Designing a nanobody against a carrier domain-containing protein

The site on this carrier domain-containing protein mixes greasy helical side chains with polar ones and a stretch of loop. A binder must cover the nonpolar surface while finding partners for any polar groups it takes out of water. All structures and binding outcomes here are computed, not measured.

Target sequence: MPENAELRKVADFLATQPAAAEVTYDDLTRAKTREELGISSLNMILILVNYLKEHTGGTVALKPEWVSRLNDVEGILSVFREIDRESRTAASA

Starting nanobody: QVQLQESGGGLVQAGGSLRLSCAASGNISSFFLVGWYRQAPGKERELVAGILSDGSTEYADSVKGRFTISRDNAKNTVYLQMNSLKPEDTAVYYCAVIEMYIDSSSEDYIYWGQGTQVTVSS

Modelled complex:
């Protein structure tokens, strides 16, 4: 089966994060939940903040609904995708 | 810079209750998450209970039904009511806040208190 590019991108980013450095692409294909990845809710929020810092400029708002979306792998992908989309909009403004 | 001070910890017998307080110097209603974390010896710090900016709450499974988080915006204080305490609840409890608005160049997103010890004897 073809490799999922979004999962690969997320795996590569997580590999740079101390609290998620052991999480692999294969783990992301198997796991459904953040907890199955061994990432605490606090650490996942810290990882999200680091993703924002690396992929956006200026001031951005954390969205309350992101916390529940970070509970599973598809939710994590959707939040990172939203951040990527918003960073392209902010850069062109 | 937000300053947090916990109080209300102590020694309590199993089945007892404690109420923790966290007084904040900043406006606690404007944070993305305000909550309580705990760290037992040899374990990682874990979320116990949190209030998100939309007013929703989150609890660790191990404390659901026993602990209740609340806040008093006029006093800029967060509370953790802990009932039916068990020896496994023994830990240092930390108040923490995460800001809602971040500058991508800023390093200071999470503010921690100094912690308050809770010891539950059998």
């Amino acid at each position: 089966m073809p490799e999922n590019a979004e999962l690969r991108k997320v795996a590569d980013f997580l590999a740079t994060q101390p609290a998620a450095a052991e999480v692999t692409y294969d783990d992301l294909t198997r796991a459904k939940t953040r907890e199955e990845l061994g990432i605490s809710s606090l650490n996942m929020i810290l990882i999200l903040v680091n993703y924002l810092k690396e992929h956006t400029g200026g001031t951005v708002a954390l969205k309350p609904e992101w916390v529940s979306r970070l509970n599973d792998v598809e939710g994590i992908l959707s939040v990172f995708r939203e951040i990527d989309r918003e960073s392209r909009t902010a850069a062109s403004a | 810079q937000v300053q947090l001070q916990e109080s209300g910890g102590g020694l309590v017998q199993a089945g007892g209750s404690l109420r923790l307080s966290c007084a904040a110097s900043g406006n606690i209603s404007s944070f993305f998450l305000v909550g309580w974390y705990r760290q037992a010896p040899g374990k990682e710090r874990e979320l116990v209970a949190g209030i998100l900016s939309d007013g929703s709450t989150e609890y660790a499974d191990s404390v659901k039904g026993r602990f209740t988080i609340s806040r008093d915006n006029a006093k800029n204080t967060v509370y953790l009511q802990m009932n039916s305490l068990k020896p496994e609840d023994t830990a240092v409890y930390y108040c923490a806040v995460i800001e809602m608005y971040i500058d991508s160049s800023s390093e200071d997103y999470i503010y921690w208190g100094q912690g308050t010890q809770v010891t539950v004897s059998s």

Residues are numbered sequentially along each chain, without an antibody numbering scheme. At the start, the binder's CDR1 and CDR2 lie against target L62, P64 and V67, while CDR3 pairs its backbone with target G58, V60 and L62. Every replacement is in the binder, and each mutant is compared with the parent, the best design so far.

We begin with S53D+D103E+Y109F. In CDR2, S53 rests on target P64; in CDR3, D103 grazes target G58 and T59, and Y109 lies against target V49 and K53. No effect on affinity is expected, and the parent stays. E103 hydrogen-bonds to target T59 and F109 moves toward target L46, but D53 loosens from P64. Gains and losses may cancel.

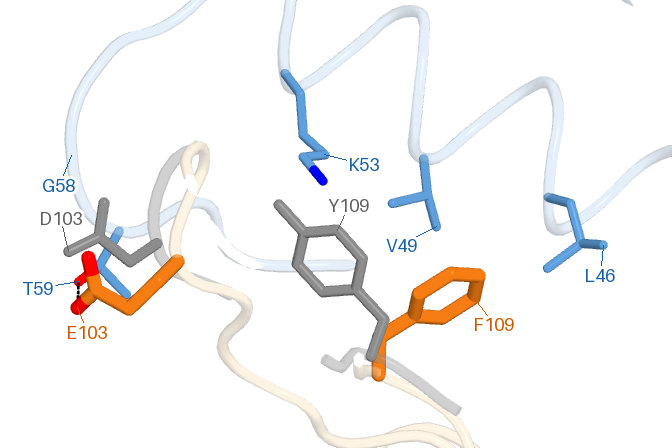
Y109F and D103E near target L46, V49, K53, G58 and T59, with old side chains gray, new ones orange and target residues blue. Each close-up shows one of several predicted models, with close polar atoms joined by dashes; the text goes by what most predictions agree on, which may be fewer bonds.

L52Y+S53G changes the CDR2 residues that touch target V67 and P64, respectively. The variant is predicted to bind about as well, so it is not kept. Y52 adds a hydrogen bond to target S41 and reaches I45, while G53 gives up P64. Extra contacts need not mean a better design.

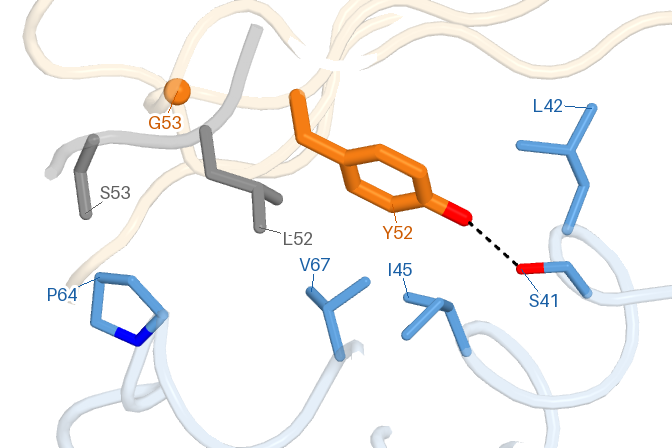
L52Y and S53G near target S41, I45, P64 and V67.

E99P replaces a CDR3 glutamate that only brushes target L62. It appears, in the model, to improve binding greatly, and becomes the parent. Proline touches L62 just as lightly, but binder S104 now packs and hydrogen-bonds against target K53. Proline restricts the backbone, so it may hold the loop in a useful shape; removing a charge may also help.

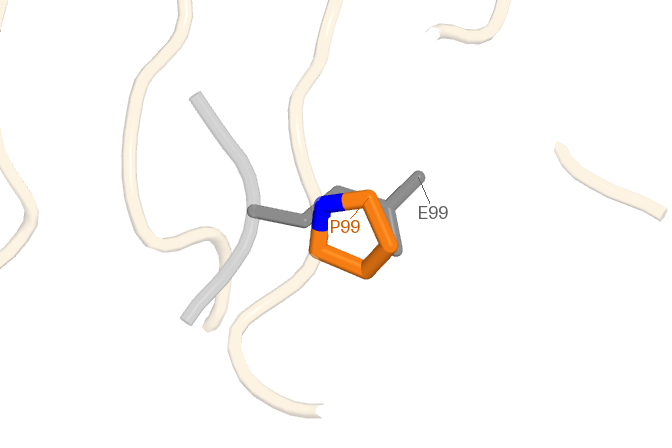
E99P, with no target residue near enough to draw.

Next is F32I+E58Y+S106D. In this parent, F32 of CDR1 covers target I45, L62, P64 and V67, E58 of CDR2 hydrogen-bonds to target S41 beside L42 and I45, and the S106 backbone in CDR3 bonds to target K53. The predicted annotation is strongly affinity-reducing. I32 retains only L62 and V67, and Y58 loses the S41 bond, although D106 keeps its bond. Either loss could be responsible.

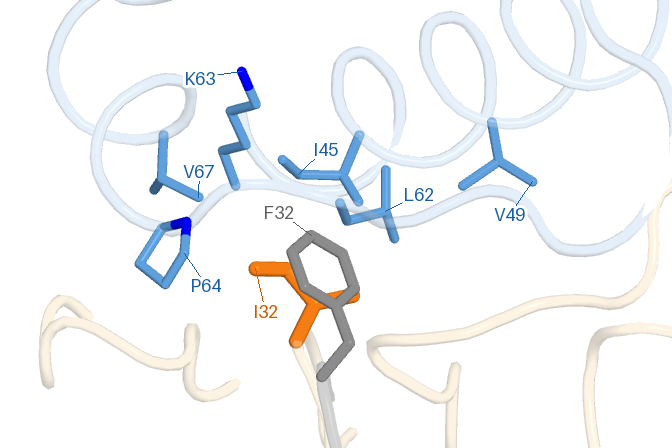
F32I near target I45, V49, L62, K63, P64 and V67.

L33R alters a CDR1 leucine in faint contact with target I45. The expected effect on affinity is severely detrimental. Arginine does pack against I45, but the binder's framework L47 leaves target L46, and binder S104 loses its bond to K53. A long, charged side chain probably fits poorly beside this nonpolar patch.

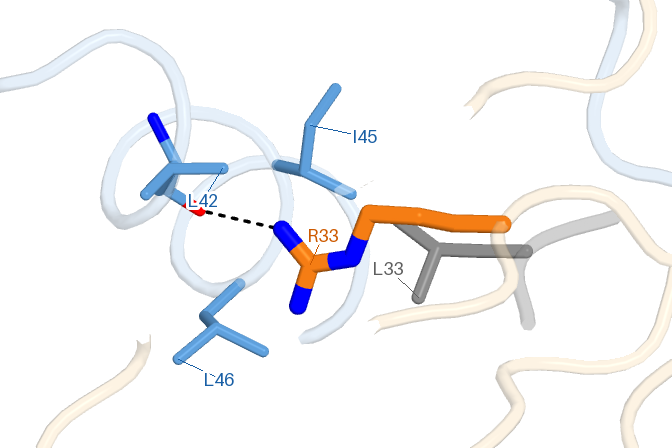
L33R near target L42, I45 and L46.

In V34M+M100A+Y101G, V34 of CDR1 has no lasting target contact, M100 pairs its backbone with target L62 and touches P64, and Y101 lies over target T59 and A61. The variant is predicted to bind much worse. The binder shifts, and its backbone bonds to target L62 and V60 disappear. Smaller side chains and a flexible glycine may leave CDR3 unable to stay aligned.

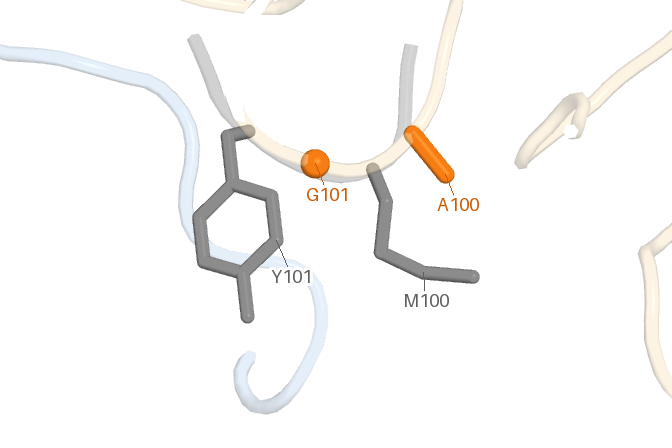
M100A and Y101G, with the old binder laid onto the new pose and no target residue near enough to draw.

Y59F+I102E+S106T involves Y59 of CDR2, which skims target S41 and L42; I102, which packs and backbone-bonds with target V60; and S106, bonded to target K53. It appears to impair predicted binding. The nanobody docks differently, and none of the new residues holds a steady contact. Charge at the nonpolar 102 site is a plausible cause, though untested alone.

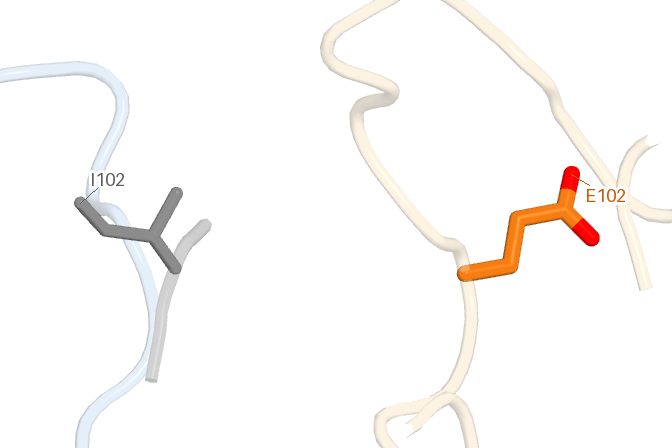
I102E, with the old binder laid onto the new pose and no target residue near enough to draw.

In S53P+M100Q+S104I, S53 barely reaches target P64, M100 meets target L62 and P64, and S104 hydrogen-bonds to target K53 and the backbone of T56 and G58. The model marks this mutant as strongly affinity-reducing. P53 and I104 gain nonpolar contacts, but Q100 leaves P64 and I104 keeps only the backbone pairing with G58. The added packing may not repay the lost bonds.

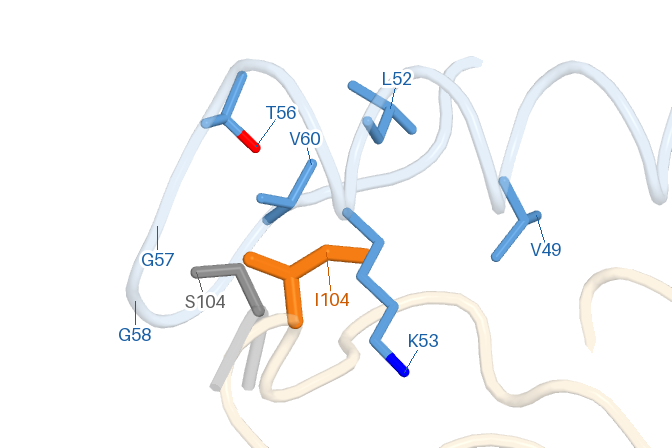
S104I near target L52, K53, T56, G57, G58 and V60.

D54N+I102F+D103P changes D54, a CDR2 residue without a steady contact; I102, on target V60; and D103, which grazes target K53, G58 and T59. The predicted effect on affinity is beneficial, and this becomes the parent. N54 reaches target P64, F102 settles among target V49, L52, K53 and L62, and binder F32 and I98 both gain V49. Fuller burial, fewer charges and a stiffer loop could each contribute.

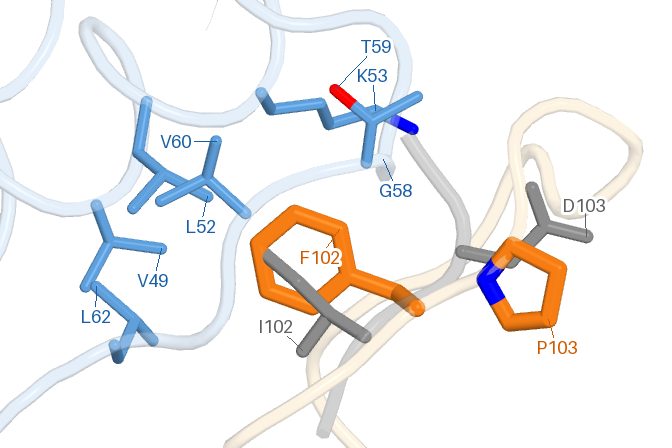
I102F and D103P near target V49, L52, K53, V60 and L62.

Now consider F32Y+E58Q+Y109V. F32 spans target I45, V49, L62, K63, P64 and V67, E58 bonds to target S41, and Y109 covers target V49 and K53 while bonding to N50. The variant is expected to bind far worse. In a shifted pose, Y32 bonds to the target's K63 backbone but leaves I45 and V49, Q58 loses S41, and V109 keeps only V49. Even modest chemical changes may unseat the binder when combined.

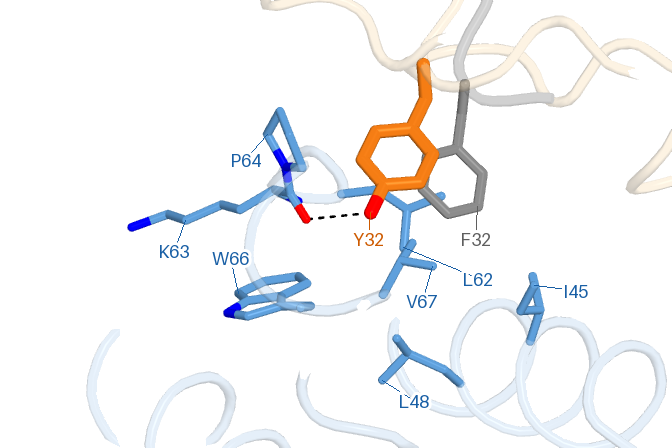
F32Y near target I45, L62, K63, P64 and V67.

S53A+I98V+S106R replaces the residues that brush target P64, pack against V49 and bond to K53, respectively. In the model it appears to impair binding severely. The pose moves, A53 and R106 find no steady partner, and V98 scarcely reaches V49. Valine may be too short, or the target's lysine may repel the arginine.

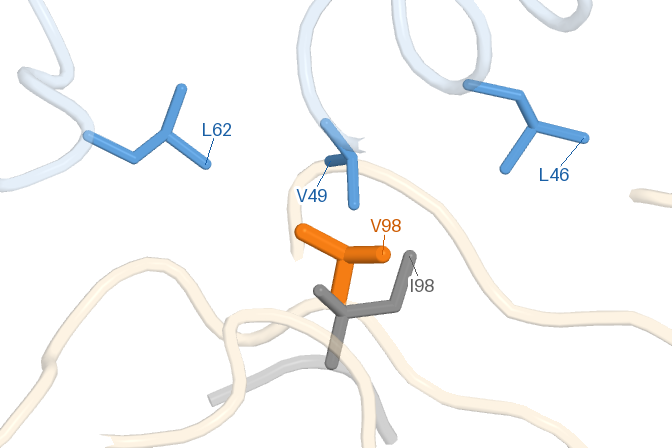
I98V near target L46, V49 and L62.

F32M changes only the ring that stretches from target I45 and V49 across to V67. Its computed annotation is strongly affinity-reducing. Methionine keeps L62, P64 and V67 but loses I45, V49 and K63, and the binder shifts. Since both side chains are nonpolar, the broad, rigid shape of phenylalanine probably matters.

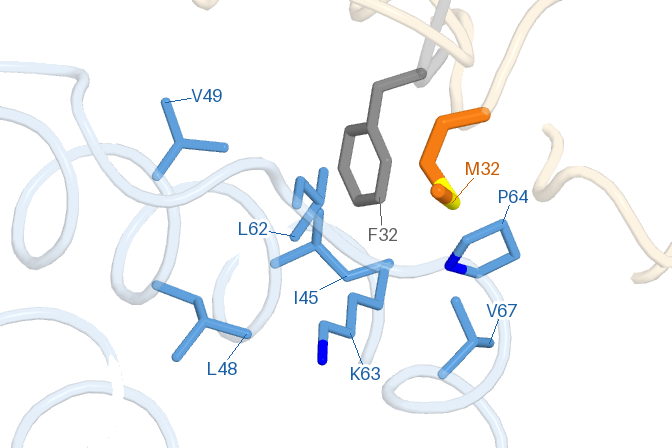
F32M near target I45, V49, L62, K63, P64 and V67.

F102Y+S106W alters the ring among target V49, L52, K53 and L62, and the serine bonded to K53. The predicted effect on affinity is highly detrimental. Y102 retains only L62, and W106 loses the bond. A hydroxyl may be unwelcome in this nonpolar hollow, though the bulky tryptophan could also be at fault.

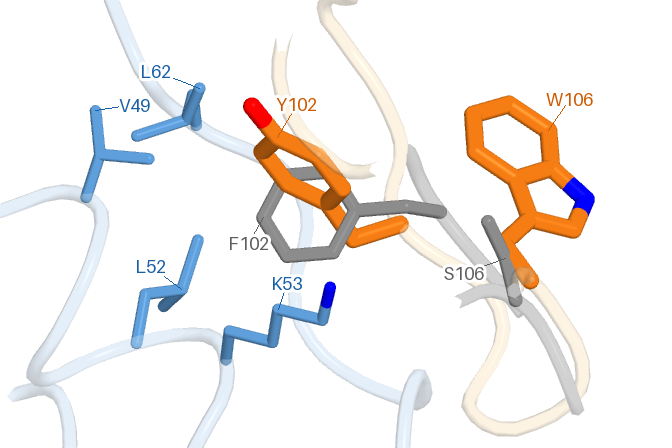
F102Y and S106W near target V49, L52, K53 and L62.

F32L+S106N again changes the phenylalanine spanning target I45 to V67 and the serine at target K53. The variant is modelled to bind much worse. The pose slips, L32 holds only L62 and V67, and N106 loses the K53 bond. Like methionine, leucine seems unable to cover the ring's footprint.

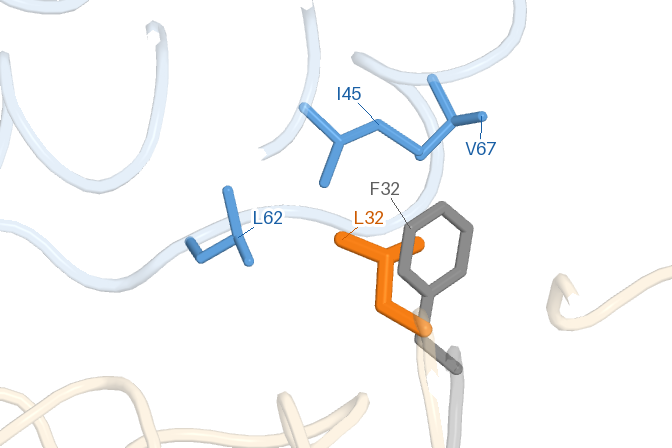
F32L near target I45, L62 and V67, with the old binder laid onto the new pose.

F31Y+F102I pairs a CDR1 position lacking steady target contact with the ring among target V49, L52, K53 and L62. It appears to improve predicted binding and becomes the parent. Y31 remains off the interface, and I102 touches the same residues as phenylalanine did. The contacts do not explain the gain, but position 102 evidently needs no ring.

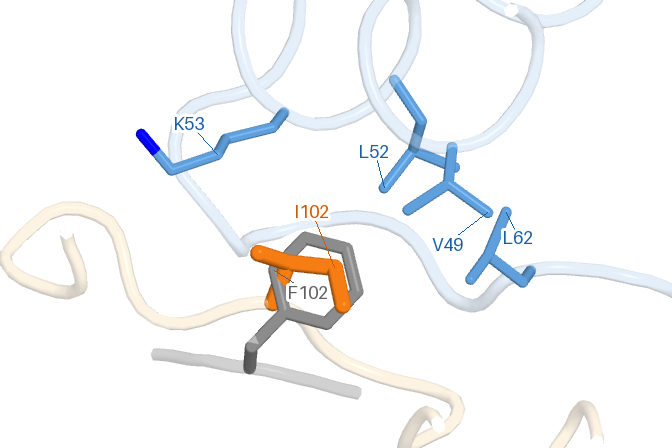
F102I near target V49, L52, K53 and L62.

In N54Y+S104E, N54 rests on target P64 and S104 on target G57. The predicted annotation is strongly affinity-reducing. Y54 adds target V67 and E104 moves to G58, while binder F32 and I98 both lose V49. Larger residues at the edges may pull the central packing loose.

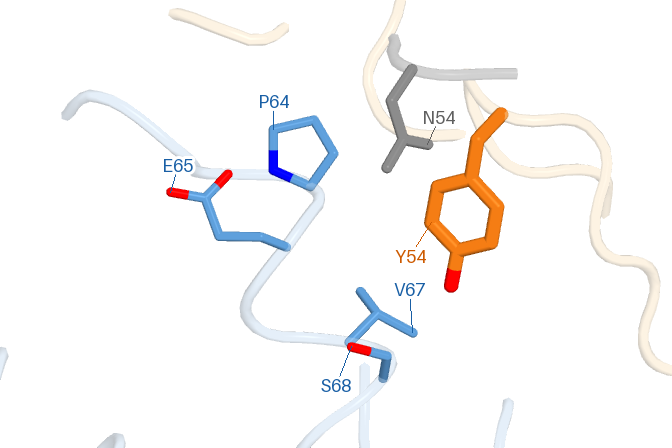
N54Y near target P64, E65, V67 and S68.

S53F+E58T changes the serine grazing target P64 and the glutamate that bonds to target S41 and lies along L42 and I45. The expected effect on affinity is severely detrimental. F53 packs against P64, but T58 has no steady contact, and the shifted binder loses packing on target L46 and V49. Threonine is probably too short to replace the glutamate.

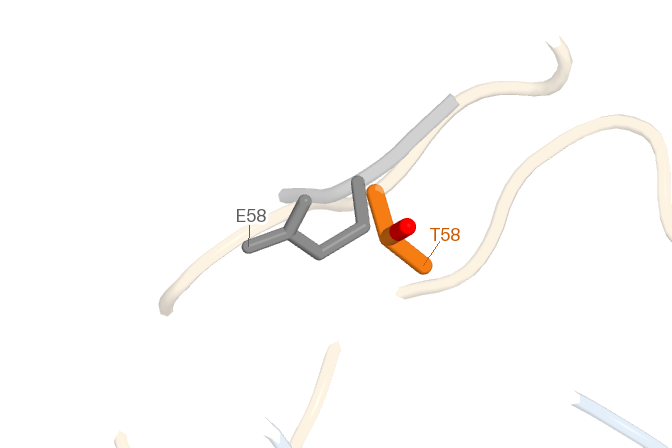
E58T, with the old binder laid onto the new pose and no target residue near enough to draw.

L52D+I102A replaces binder L52, on target P64 and V67, and I102, among target V49, L52, K53 and L62. The variant is predicted to bind far worse. D52 makes no steady contact, A102 merely brushes target A61, and the pose shifts. Removing nonpolar bulk from both patches likely costs too much burial.

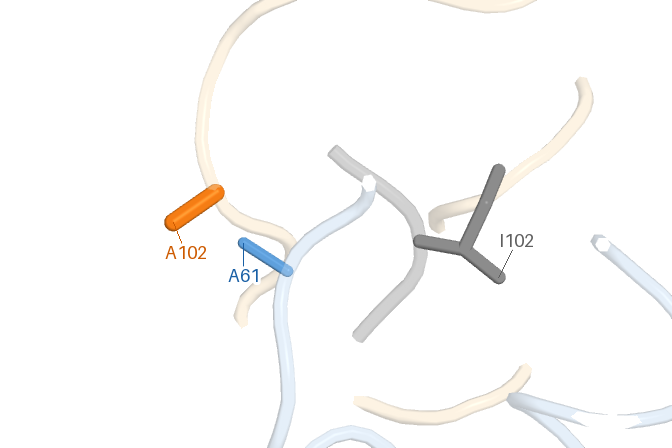
I102A near target A61, with the old binder laid onto the new pose.

The best design overall carries F31Y+D54N+E99P+D103P, with position 102 back at isoleucine. It is predicted to bind far better than the start, through a confidently modelled interface.

Final nanobody: QVQLQESGGGLVQAGGSLRLSCAASGNISSYFLVGWYRQAPGKERELVAGILSNGSTEYADSVKGRFTISRDNAKNTVYLQMNSLKPEDTAVYYCAVIPMYIPSSSEDYIYWGQGTQVTVSS

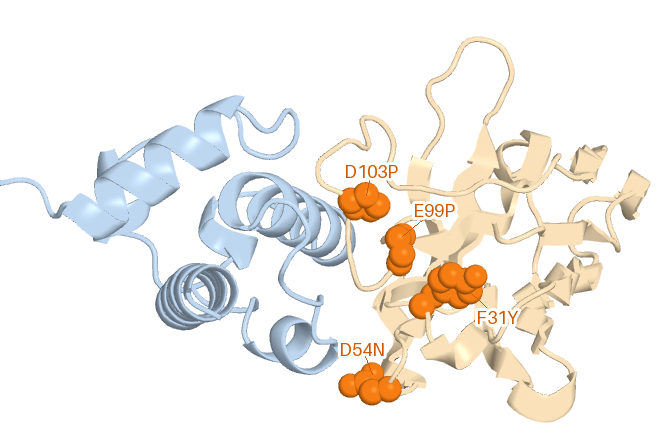
The final complex, with the target pale blue, the binder pale orange and side chains that differ from the start as orange spheres.

For this target, the predictions favor a shaped nonpolar core. Binder position 32 wants phenylalanine, bridging target I45, V49, L62 and V67, and 102 suits isoleucine or phenylalanine against target V49, L52 and L62. Binder L47, L52, I98 and Y101 extend the packing. Around it, the favored designs keep binder E58 bonded to target S41, Y109 to N50, and the backbones of M100 and S106 to L62 and K53, with a small serine at 104. Proline at 99 is the one gain isolated by a single replacement; N54, P103 and Y31 arrived in combinations.

The predictions argue against arginine at binder position 33 and against replacing F32. With less certainty, because these changes came in groups, they disfavor polar or tiny side chains at 102, aspartate at 52, trimming 100 and 101, and replacing E58, S104 or S106. A new contact at the rim is unlikely to pay if the core loosens to make it.